The target was a DUF177 domain-containing protein from Eubacterium, or possibly one domain of that protein. Its binding site combined a helix, whose side chains offered both nonpolar surface and hydrogen-bonding partners, with neighboring strands and loops bearing aromatic and charged groups.

Target sequence: MLIDLSTLISDNSKTCTVDTEIEAKTFDINGFKYPYEDGKVNILFKCEDGKLKIIGQIKATIIMLCDRCLSDVKKQFDIAYNNEIDMNETGLQTGADEEYPFIEDKQFCTEQFVYNEILTRLPMKVLCKEDCKGLCPKCGKNLNDGSCNCERAEIDPRMSKFQDVFNQFKEV

Starting 70-residue minibinder: SKKRRRLILAKQIIQKFKNFARKKGQPIDYGDDEEGSIYKLISRFVEEDRFPSDEELEELYKEYKKLINQ

Predicted structure:
């Protein structure tokens, strides 16, 4: 959704409020798509003396994948944004500014805002649970659901040489 | 703001690498120290302000597998 800030910026006595659902169906990173389960954004815009104040809240749930076992993981975000932008000290009066990719030609892009704020808060490790056992590297069984025969083949230290050679052939 | 852009790029590269590893059938396994190790693997791309190529992703994956095998 694009929000025109032109009149707000020219009229210092007004505010603008947006309260909407996130329109995108997926949160996209480099072509990989993570479904939104839900998402809402609300934003208050206030312009005074050439300064644009943006007060926003993003509440979203994104379905991601566990980094160890690939099961679905619901990641909840509750993001508070509060910033004051001096329009005369940015490129935003003449078009765009790299620091604020969600504003161009005095148009505010909610999708770009949500993307930017969620991405900066995305955890580096996504696990279904803290002690996730992951997948068996040999057969792909989810070890959280039980064991497989591959684990019982743990090697006597005197036999580890054979396992190392075997693993080299499997790692193609 | 340069620091924020570098953080964003790092997260994008990490996610791209995670997806590459998933397609290889072995997800990235994070131990206590692996998050720092993954940053080290990708740090040059952040410094160069670019994404790894498919060939570079393959090289990162081979290096990652050495790390998890100790």
């Amino acid at each position: 959704m694009l929000i025109d800030l032109s009149t707000l910026i020219s009229d210092n006595s007004k505010t603008c409020t947006v309260d909407t659902e996130i329109e995108a169906k997926t949160f996209d990173i480099n072509g990989f798509k993570y479904p939104y389960e839900d998402g809402k954004v609300n934003i208050l815009f206030k312009c005074e003396d050439g300064k644009l104040k943006i007060i926003g809240q993003i509440k979203a749930t994104i379905i991601m994948l566990c980094d160890r076992c690939l099961s679905d993981v619901k990641k909840q975000f509750d993001i508070a944004y509060n910033n004051e932008i001096d329009m005369n000290e940015t490129g935003l009066q003449t078009g765009a500014d790299e620091e604020y990719p969600f504003i161009e030609d005095k148009q505010f892009c909610t999708e770009q805002f949500v993307y930017n704020e969620i991405l900066t808060r995305l955890p580096m490790k996504v696990l279904c649970k803290e002690d996730c056992k992951g997948l068996c590297p040999k057969c792909g069984k989810n070890l959280n659901d039980g064991s497989c025969n591959c684990e019982r083949a743990e090697i006597d230290p005197r036999m580890s040489k054979f396992q190392d050679v075997f693993n080299q052939f499997k790692e193609v | 703001s340069k620091k924020r852009r570098r953080l964003i790029l790092a997260k994008q590269i990490i996610q791209k690498f995670k997806n590459f590893a998933r397609k290889k059938g072995q997800p990235i396994d994070y131990g206590d120290d692996e998050e720092g190790s993954i940053y080290k693997l990708i740090s040059r791309f952040v410094e160069e302000d670019r994404f790894p190529s498919d060939e570079e992703l393959e090289e990162l994956y081979k290096e990652y597998k050495k790390l998890i095998n100790q």

The binder's first helix lay across the site, from target Glu98 and Glu99 at one end to target Asp67 at the other. All structures and binding effects described here were computed, and none was measured. Each design made one or more replacements in the current lead, the best binder predicted up to that point, and was compared with it.

## Design 1: Phe51Tyr

Binder Phe51, in a loop, packed against target Asn30. In the presence of Phe51Tyr, predicted binding appeared unaffected, and the starting binder remained the current lead. Tyrosine only grazed Asn30, suggesting that this contact contributed little.

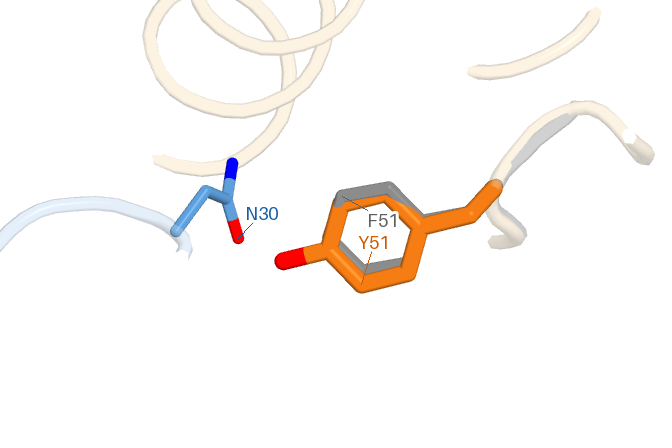
Phe51Tyr beside target Asn30, with the old binder overlaid on the new pose, the old side chain gray, the new one orange and target residues blue. In every panel, a dashed line is a polar contact in that particular model; the discussion ignores those that don't recur across predictions.

## Design 2: Gln12Glu

Binder Gln12, in the first helix, hydrogen-bonded to target Tyr115, packed against Leu119 and bonded through its own backbone to Asn30. The Gln12Glu variant's predicted affinity increased, making it the current lead.

Glutamate kept these interactions and added packing against Tyr115. A carboxylate is a strong acceptor for a tyrosine hydroxyl, which may explain the gain. Binder Arg4 and Lys11 also gained hydrogen bonds, to target Thr120 and the Leu119 backbone respectively.

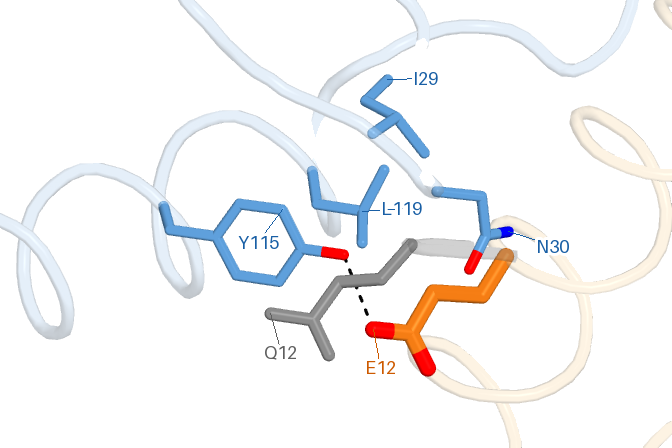
Gln12Glu with target Ile29, Asn30, Tyr115 and Leu119.

## Design 3: Ser1Asn/Lys11Arg/Gly25Val

The backbone of binder Ser1 bonded to target Glu99, while loop residue Gly25 had no steady contact. Lys11, in the first helix, packed against target Leu119 and Met124 and bonded to the backbones of Leu119, Thr120 and Leu122. These replacements were predicted to be detrimental to binding and were discarded.

Asn1 merely packed against Glu99, Arg11 lost the bond to Leu119, and Val25 stayed off the target. The binder shifted, and its Tyr30 lost a bond to target Arg68. The broad guanidinium group may have fitted the backbone carbonyls less well than lysine's compact amine, although its effect was not isolated.

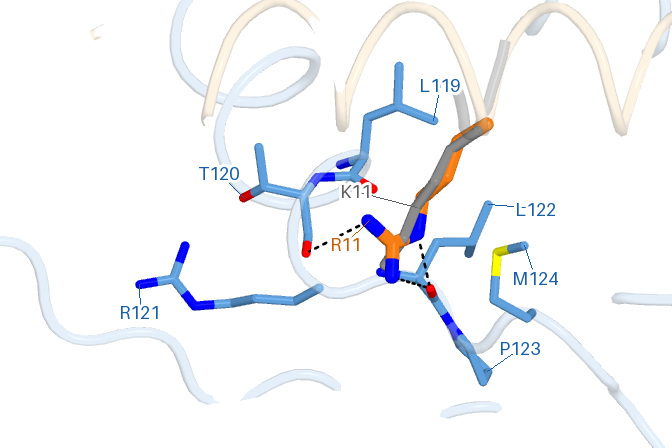
Lys11Arg with target residues Leu119 through Met124.

## Design 4: Lys16Leu/Asn19His/Gly31Ala

In the binder's first helix, Lys16 brushed target Asn30 and Asn19 packed against Phe32. Loop residue Gly31 made no lasting contact. This variant was predicted to bind more strongly than the current lead and took its place.

His19 retained the Phe32 contact and hydrogen-bonded to target Tyr34, plausibly because its polar ring suited both aromatic neighbors. Leu16 and Ala31 touched the target only lightly. In the shifted pose, binder Ile38 reached target Met124, while Arg4 left Thr120 and Lys11 lost its bond to Leu119. No single replacement could be credited.

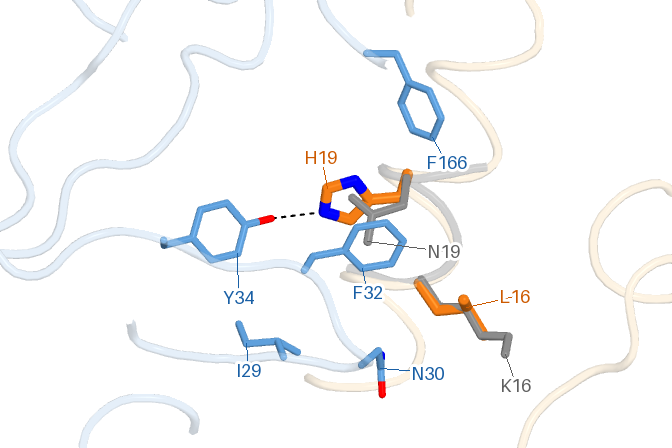
Asn19His and Lys16Leu with target Ile29, Asn30, Phe32, Tyr34 and Phe166.

## Design 5: Glu12Met/Ala31Gly/Phe51Leu

Binder Glu12 bonded to target Tyr115, Ala31 grazed Arg68 and Lys125, and Phe51 rested on Asn30. Replacing all three gave a much worse binder in the prediction, so the current lead stood.

Met12 packed against target Ile29 and Leu119 but lost the Tyr115 bond, while Gly31 and Leu51 made only glancing contacts. The pose moved, separating binder Lys11 from target Leu119 and binder Ile38 from Met124. Loss of the polar partner for Tyr115 was a likely contributor.

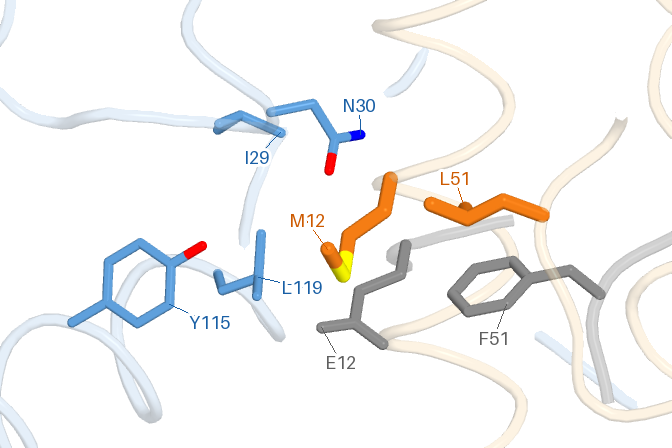
Glu12Met and Phe51Leu with target Ile29, Asn30, Tyr115 and Leu119.

## Design 6: Lys11Phe/Lys23Ile/Ile38Val

Binder Lys11 packed against target Leu119 and bonded to the Leu122 backbone. Lys23 skimmed target Lys170, and Ile38, in the second helix, packed against Met124. The combined change hurt predicted binding severely and was not kept.

Phe11 packed against Leu119 and Thr120 but could not donate a side-chain hydrogen bond, and the shorter Val38 lost Met124. The binder shifted, with Ile23 meeting target Gln163 and Phe166. This new packing apparently did not compensate for the losses.

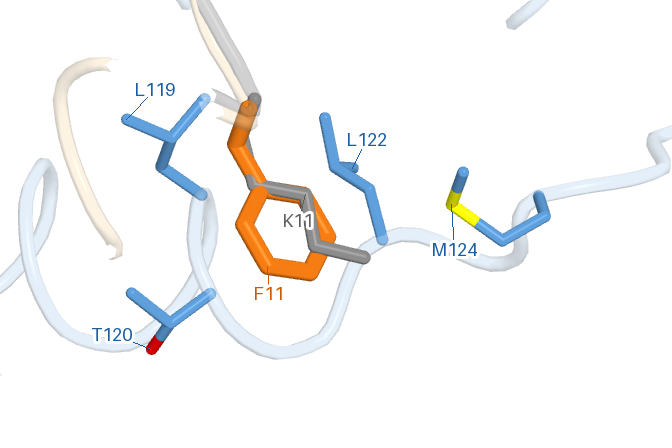
Lys11Phe with target Leu119, Thr120, Leu122 and Met124.

## Design 7: Glu12Thr/Asp29Val/Tyr64His

Binder Glu12 engaged target Asn30, Tyr115 and Leu119, and loop residue Asp29 formed a salt bridge with Arg68. Tyr64, in the third helix, lightly touched Met124. With these replacements, predicted binding appeared greatly diminished, and the current lead was retained.

Thr12 seemed too short to reach Tyr115, and neither Val29 nor His64 held a target contact. The lost hydrogen bonds, the lost salt bridge or both could have accounted for the decline.

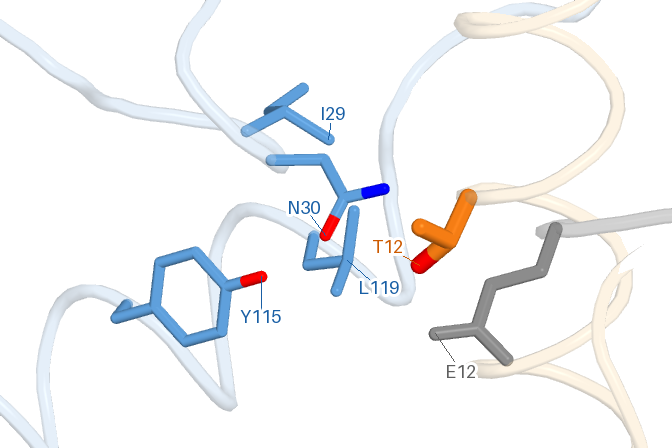
Glu12Thr with target Ile29, Asn30, Tyr115 and Leu119.

## Design 8: Leu16Lys/Lys23Val/Gln26Met

Binder Leu16 and Lys23 lay at the fringes of target Asn30 and Lys170, and loop residue Gln26 packed against Pro157. The variant's predicted affinity decreased, and it was set aside.

Lys16 still brushed Asn30, whereas Val23 and Met26 had no steady partners. Binder Tyr30 gained packing against target Lys125. These peripheral changes did not clearly explain the result.

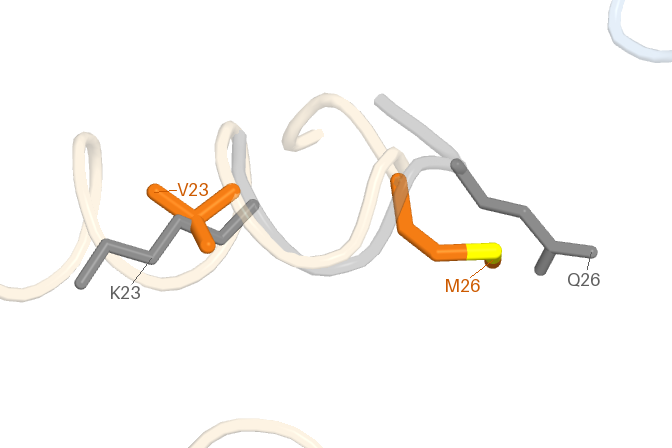
Lys23Val and Gln26Met, with the old binder overlaid on the new pose and no target residue near enough to draw.

## Design 9: Arg4Tyr/Ala10Phe/His19Phe

All three positions lay in the binder's first helix. Arg4 formed a salt bridge with target Glu117 but sat near the like-charged Arg121. Ala10 had no steady contact, and His19 met target Phe32 and Tyr34. Together, the replacements were predicted to be detrimental, leaving the current lead unchanged.

Tyr4 packed against target Pro101, Phe102, Asn116 and Thr120 and hydrogen-bonded to Glu117. Phe19 kept Phe32 but lost the Tyr34 bond. Phe10 reached target Met124 as the pose shifted and binder Ile38 lost that contact. Crowding at Met124 or the missing bond may have outweighed the added packing.

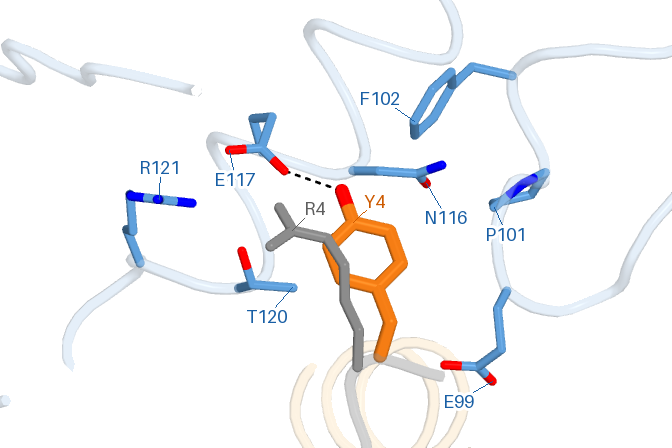
Arg4Tyr with target Glu99, Pro101, Phe102, Asn116, Glu117, Thr120 and Arg121.

## Design 10: Phe51Gln

In the current lead, binder Phe51 still lay against target Asn30. The Phe51Gln variant was predicted to bind about as strongly and was not adopted.

Glutamine made only marginal contact, while a shift brought binder Tyr30 and Asp32 into interactions with target Lys125. An aromatic ring seemed unnecessary at position 51.

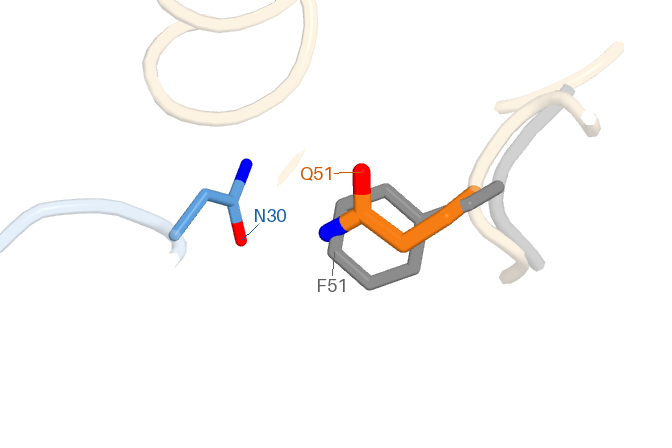
Phe51Gln beside target Asn30.

## Design 11: Arg4Tyr

Binder Arg4, paired with target Glu117 and close to Arg121, was now replaced alone. Arg4Tyr gave a better predicted binder, which became the current lead.

Tyrosine packed against target Glu99, Pro101, Phe102, Asn116 and Thr120 and hydrogen-bonded to Glu117. The pose shifted, and the backbones of binder residues 3 to 5 bonded to Glu99. The ring probably filled this patch better while avoiding repulsion from Arg121. By implication, the decline in design 9 arose from Ala10Phe, His19Phe or their combination with Tyr4.

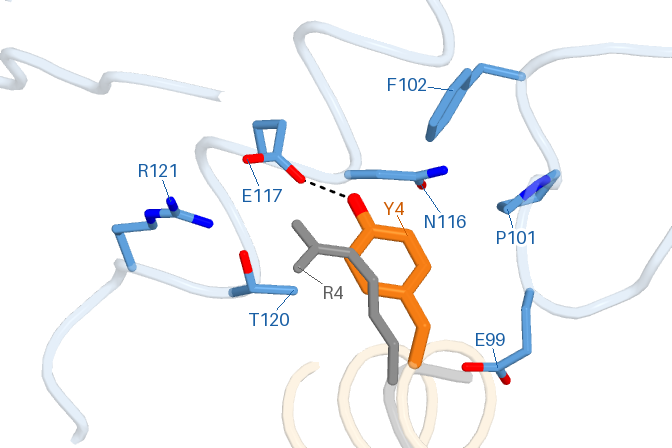
Arg4Tyr with target Glu99, Pro101, Phe102, Asn116, Glu117, Thr120 and Arg121.

## Design 12: Ile8Lys

Binder Ile8, a helical turn beyond Tyr4, packed against target Asn116. The Ile8Lys change hurt predicted binding and was dropped.

Lysine hydrogen-bonded to Asn116 and also packed against Leu119 and Thr120. However, binder Lys3 and Tyr4 lost their backbone bonds to target Glu99, and Tyr4 left Pro101. Despite its extra contacts, the long, charged side chain probably disturbed its neighbors and was costly to bury.

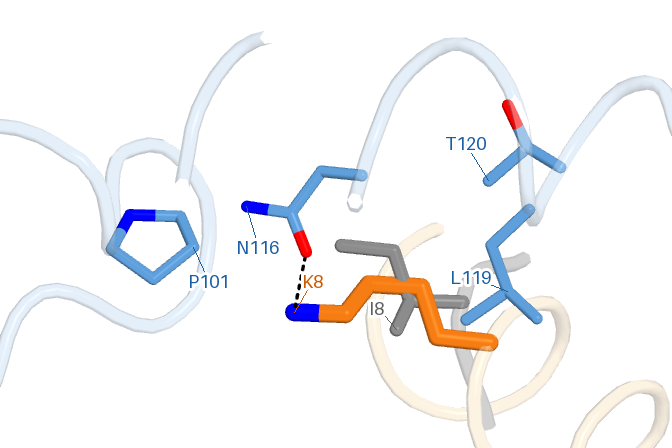
Ile8Lys with target Pro101, Asn116, Leu119 and Thr120.

## Design 13: Leu16Ile/Glu35Gln/Phe51His

Binder Leu16 and Phe51 now both skimmed target Asn30, and Glu35, in the second helix, packed against Met124. In the presence of these replacements, predicted binding appeared unaffected, so the current lead remained.

Ile16 packed against Asn30, His51 barely reached it, and Gln35 left Met124. As the pose moved, binder Gln15 bonded to target Tyr34, Glu12 lost its bond to Asn30, and Tyr30 exchanged target Lys125 for Asp67. Gains and losses may have balanced.

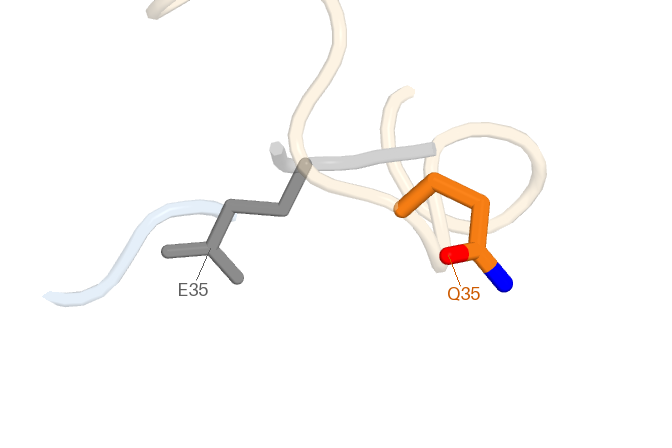
Glu35Gln, with the old binder overlaid on the new pose and no target residue near enough to draw.

## Design 14: Lys3Leu

Binder Lys3, at the start of the first helix, bonded to target Glu99 through its backbone. The Lys3Leu variant's predicted affinity was maintained, and the replacement was not carried forward.

Leucine preserved that bond, although binder Arg5 lost its own to Glu99. A backbone contact would be expected to tolerate a different side chain.

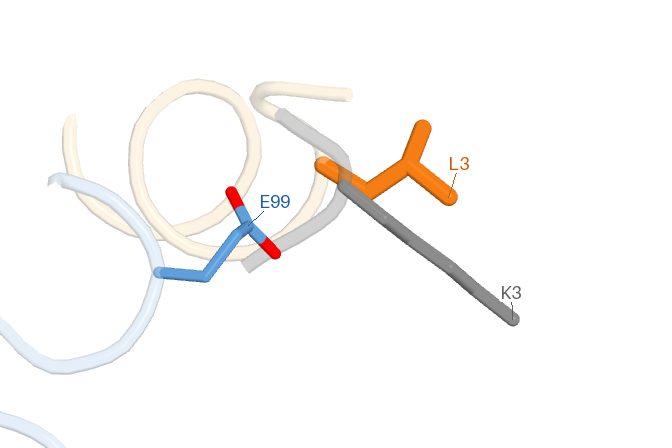
Lys3Leu beside target Glu99.

## Design 15: Lys2Arg

Binder Lys2, in the terminal loop, packed against target Glu98. Lys2Arg was predicted to be neutral for binding, and lysine was retained.

Arginine only brushed Glu98 and Glu99. Neither residue formed a salt bridge, so exchanging one cation for another probably mattered little.

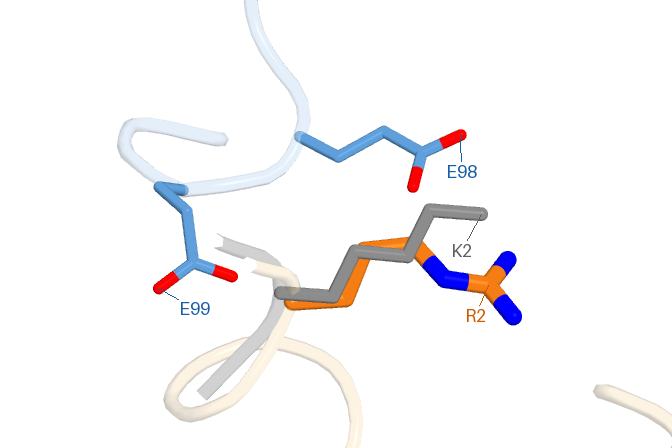
Lys2Arg with target Glu98 and Glu99.

## Design 16: Arg22Gln

Binder Arg22, late in the first helix, formed a salt bridge with target Asp67 and packed against Leu70. The Arg22Gln variant was predicted to bind about as strongly as the current lead, which was kept.

Glutamine lost the salt bridge and scarcely reached Leu70, and some binder contacts with target Met124 and Lys125 also disappeared. The contacts did not explain this tolerance, though binder Lys18 also paired with Asp67 and may have sufficed.

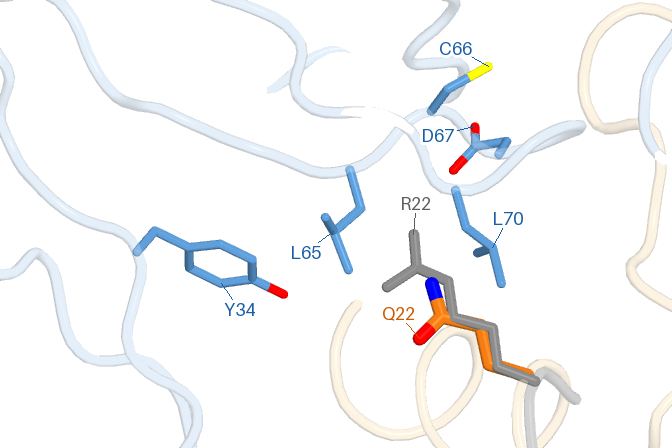
Arg22Gln with target Tyr34, Leu65, Cys66, Asp67 and Leu70.

## What the predictions favored

The best binder was design 11, carrying Arg4Tyr/Gln12Glu/Lys16Leu/Asn19His/Gly31Ala. Its interface was modelled with confidence, and its predicted binding was far better than that of the starting binder.

Final sequence: SKKYRRLILAKEIIQLFKHFARKKGQPIDYADDEEGSIYKLISRFVEEDRFPSDEELEELYKEYKKLINQ

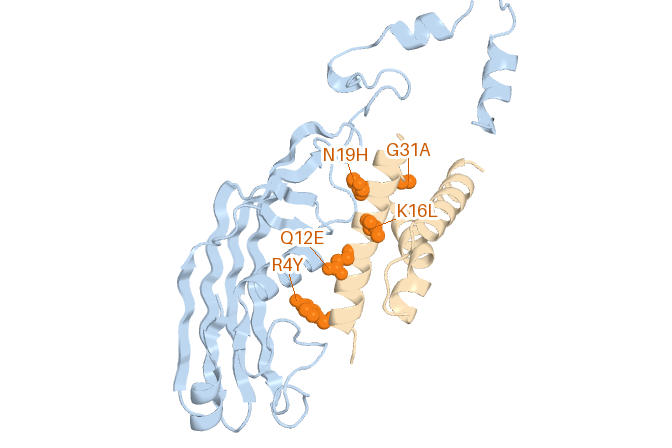
The final complex, with the target pale blue, the binder pale orange and side chains that differ from the start shown as orange spheres.

The predictions favored an interface carried by the binder's first helix. Single replacements supported tyrosine at position 4, against target Pro101, Phe102 and Glu117; nonpolar isoleucine over lysine at position 8, against Asn116; and glutamate at position 12, bonded to Tyr115.

Evidence from combined replacements was less certain. It pointed to lysine at position 11 for the target backbone at Leu122, and to histidine at position 19 against Phe32, although the histidine's bond to Tyr34 was absent from the final model. The best design also kept binder Lys18 and Asp29 paired with target Asp67 and Arg68, and surrounded target Met124 with binder Ile14, Tyr30, Ile38 and Tyr39.

Binder positions 2, 3, 22 and 51 tolerated the single replacements tried. The predictions argued against lysine at position 8 and, more tentatively, against removing hydrogen-bonding groups at positions 11, 12 and 19, losing the charge at 29, enlarging residue 10 or shortening residue 38.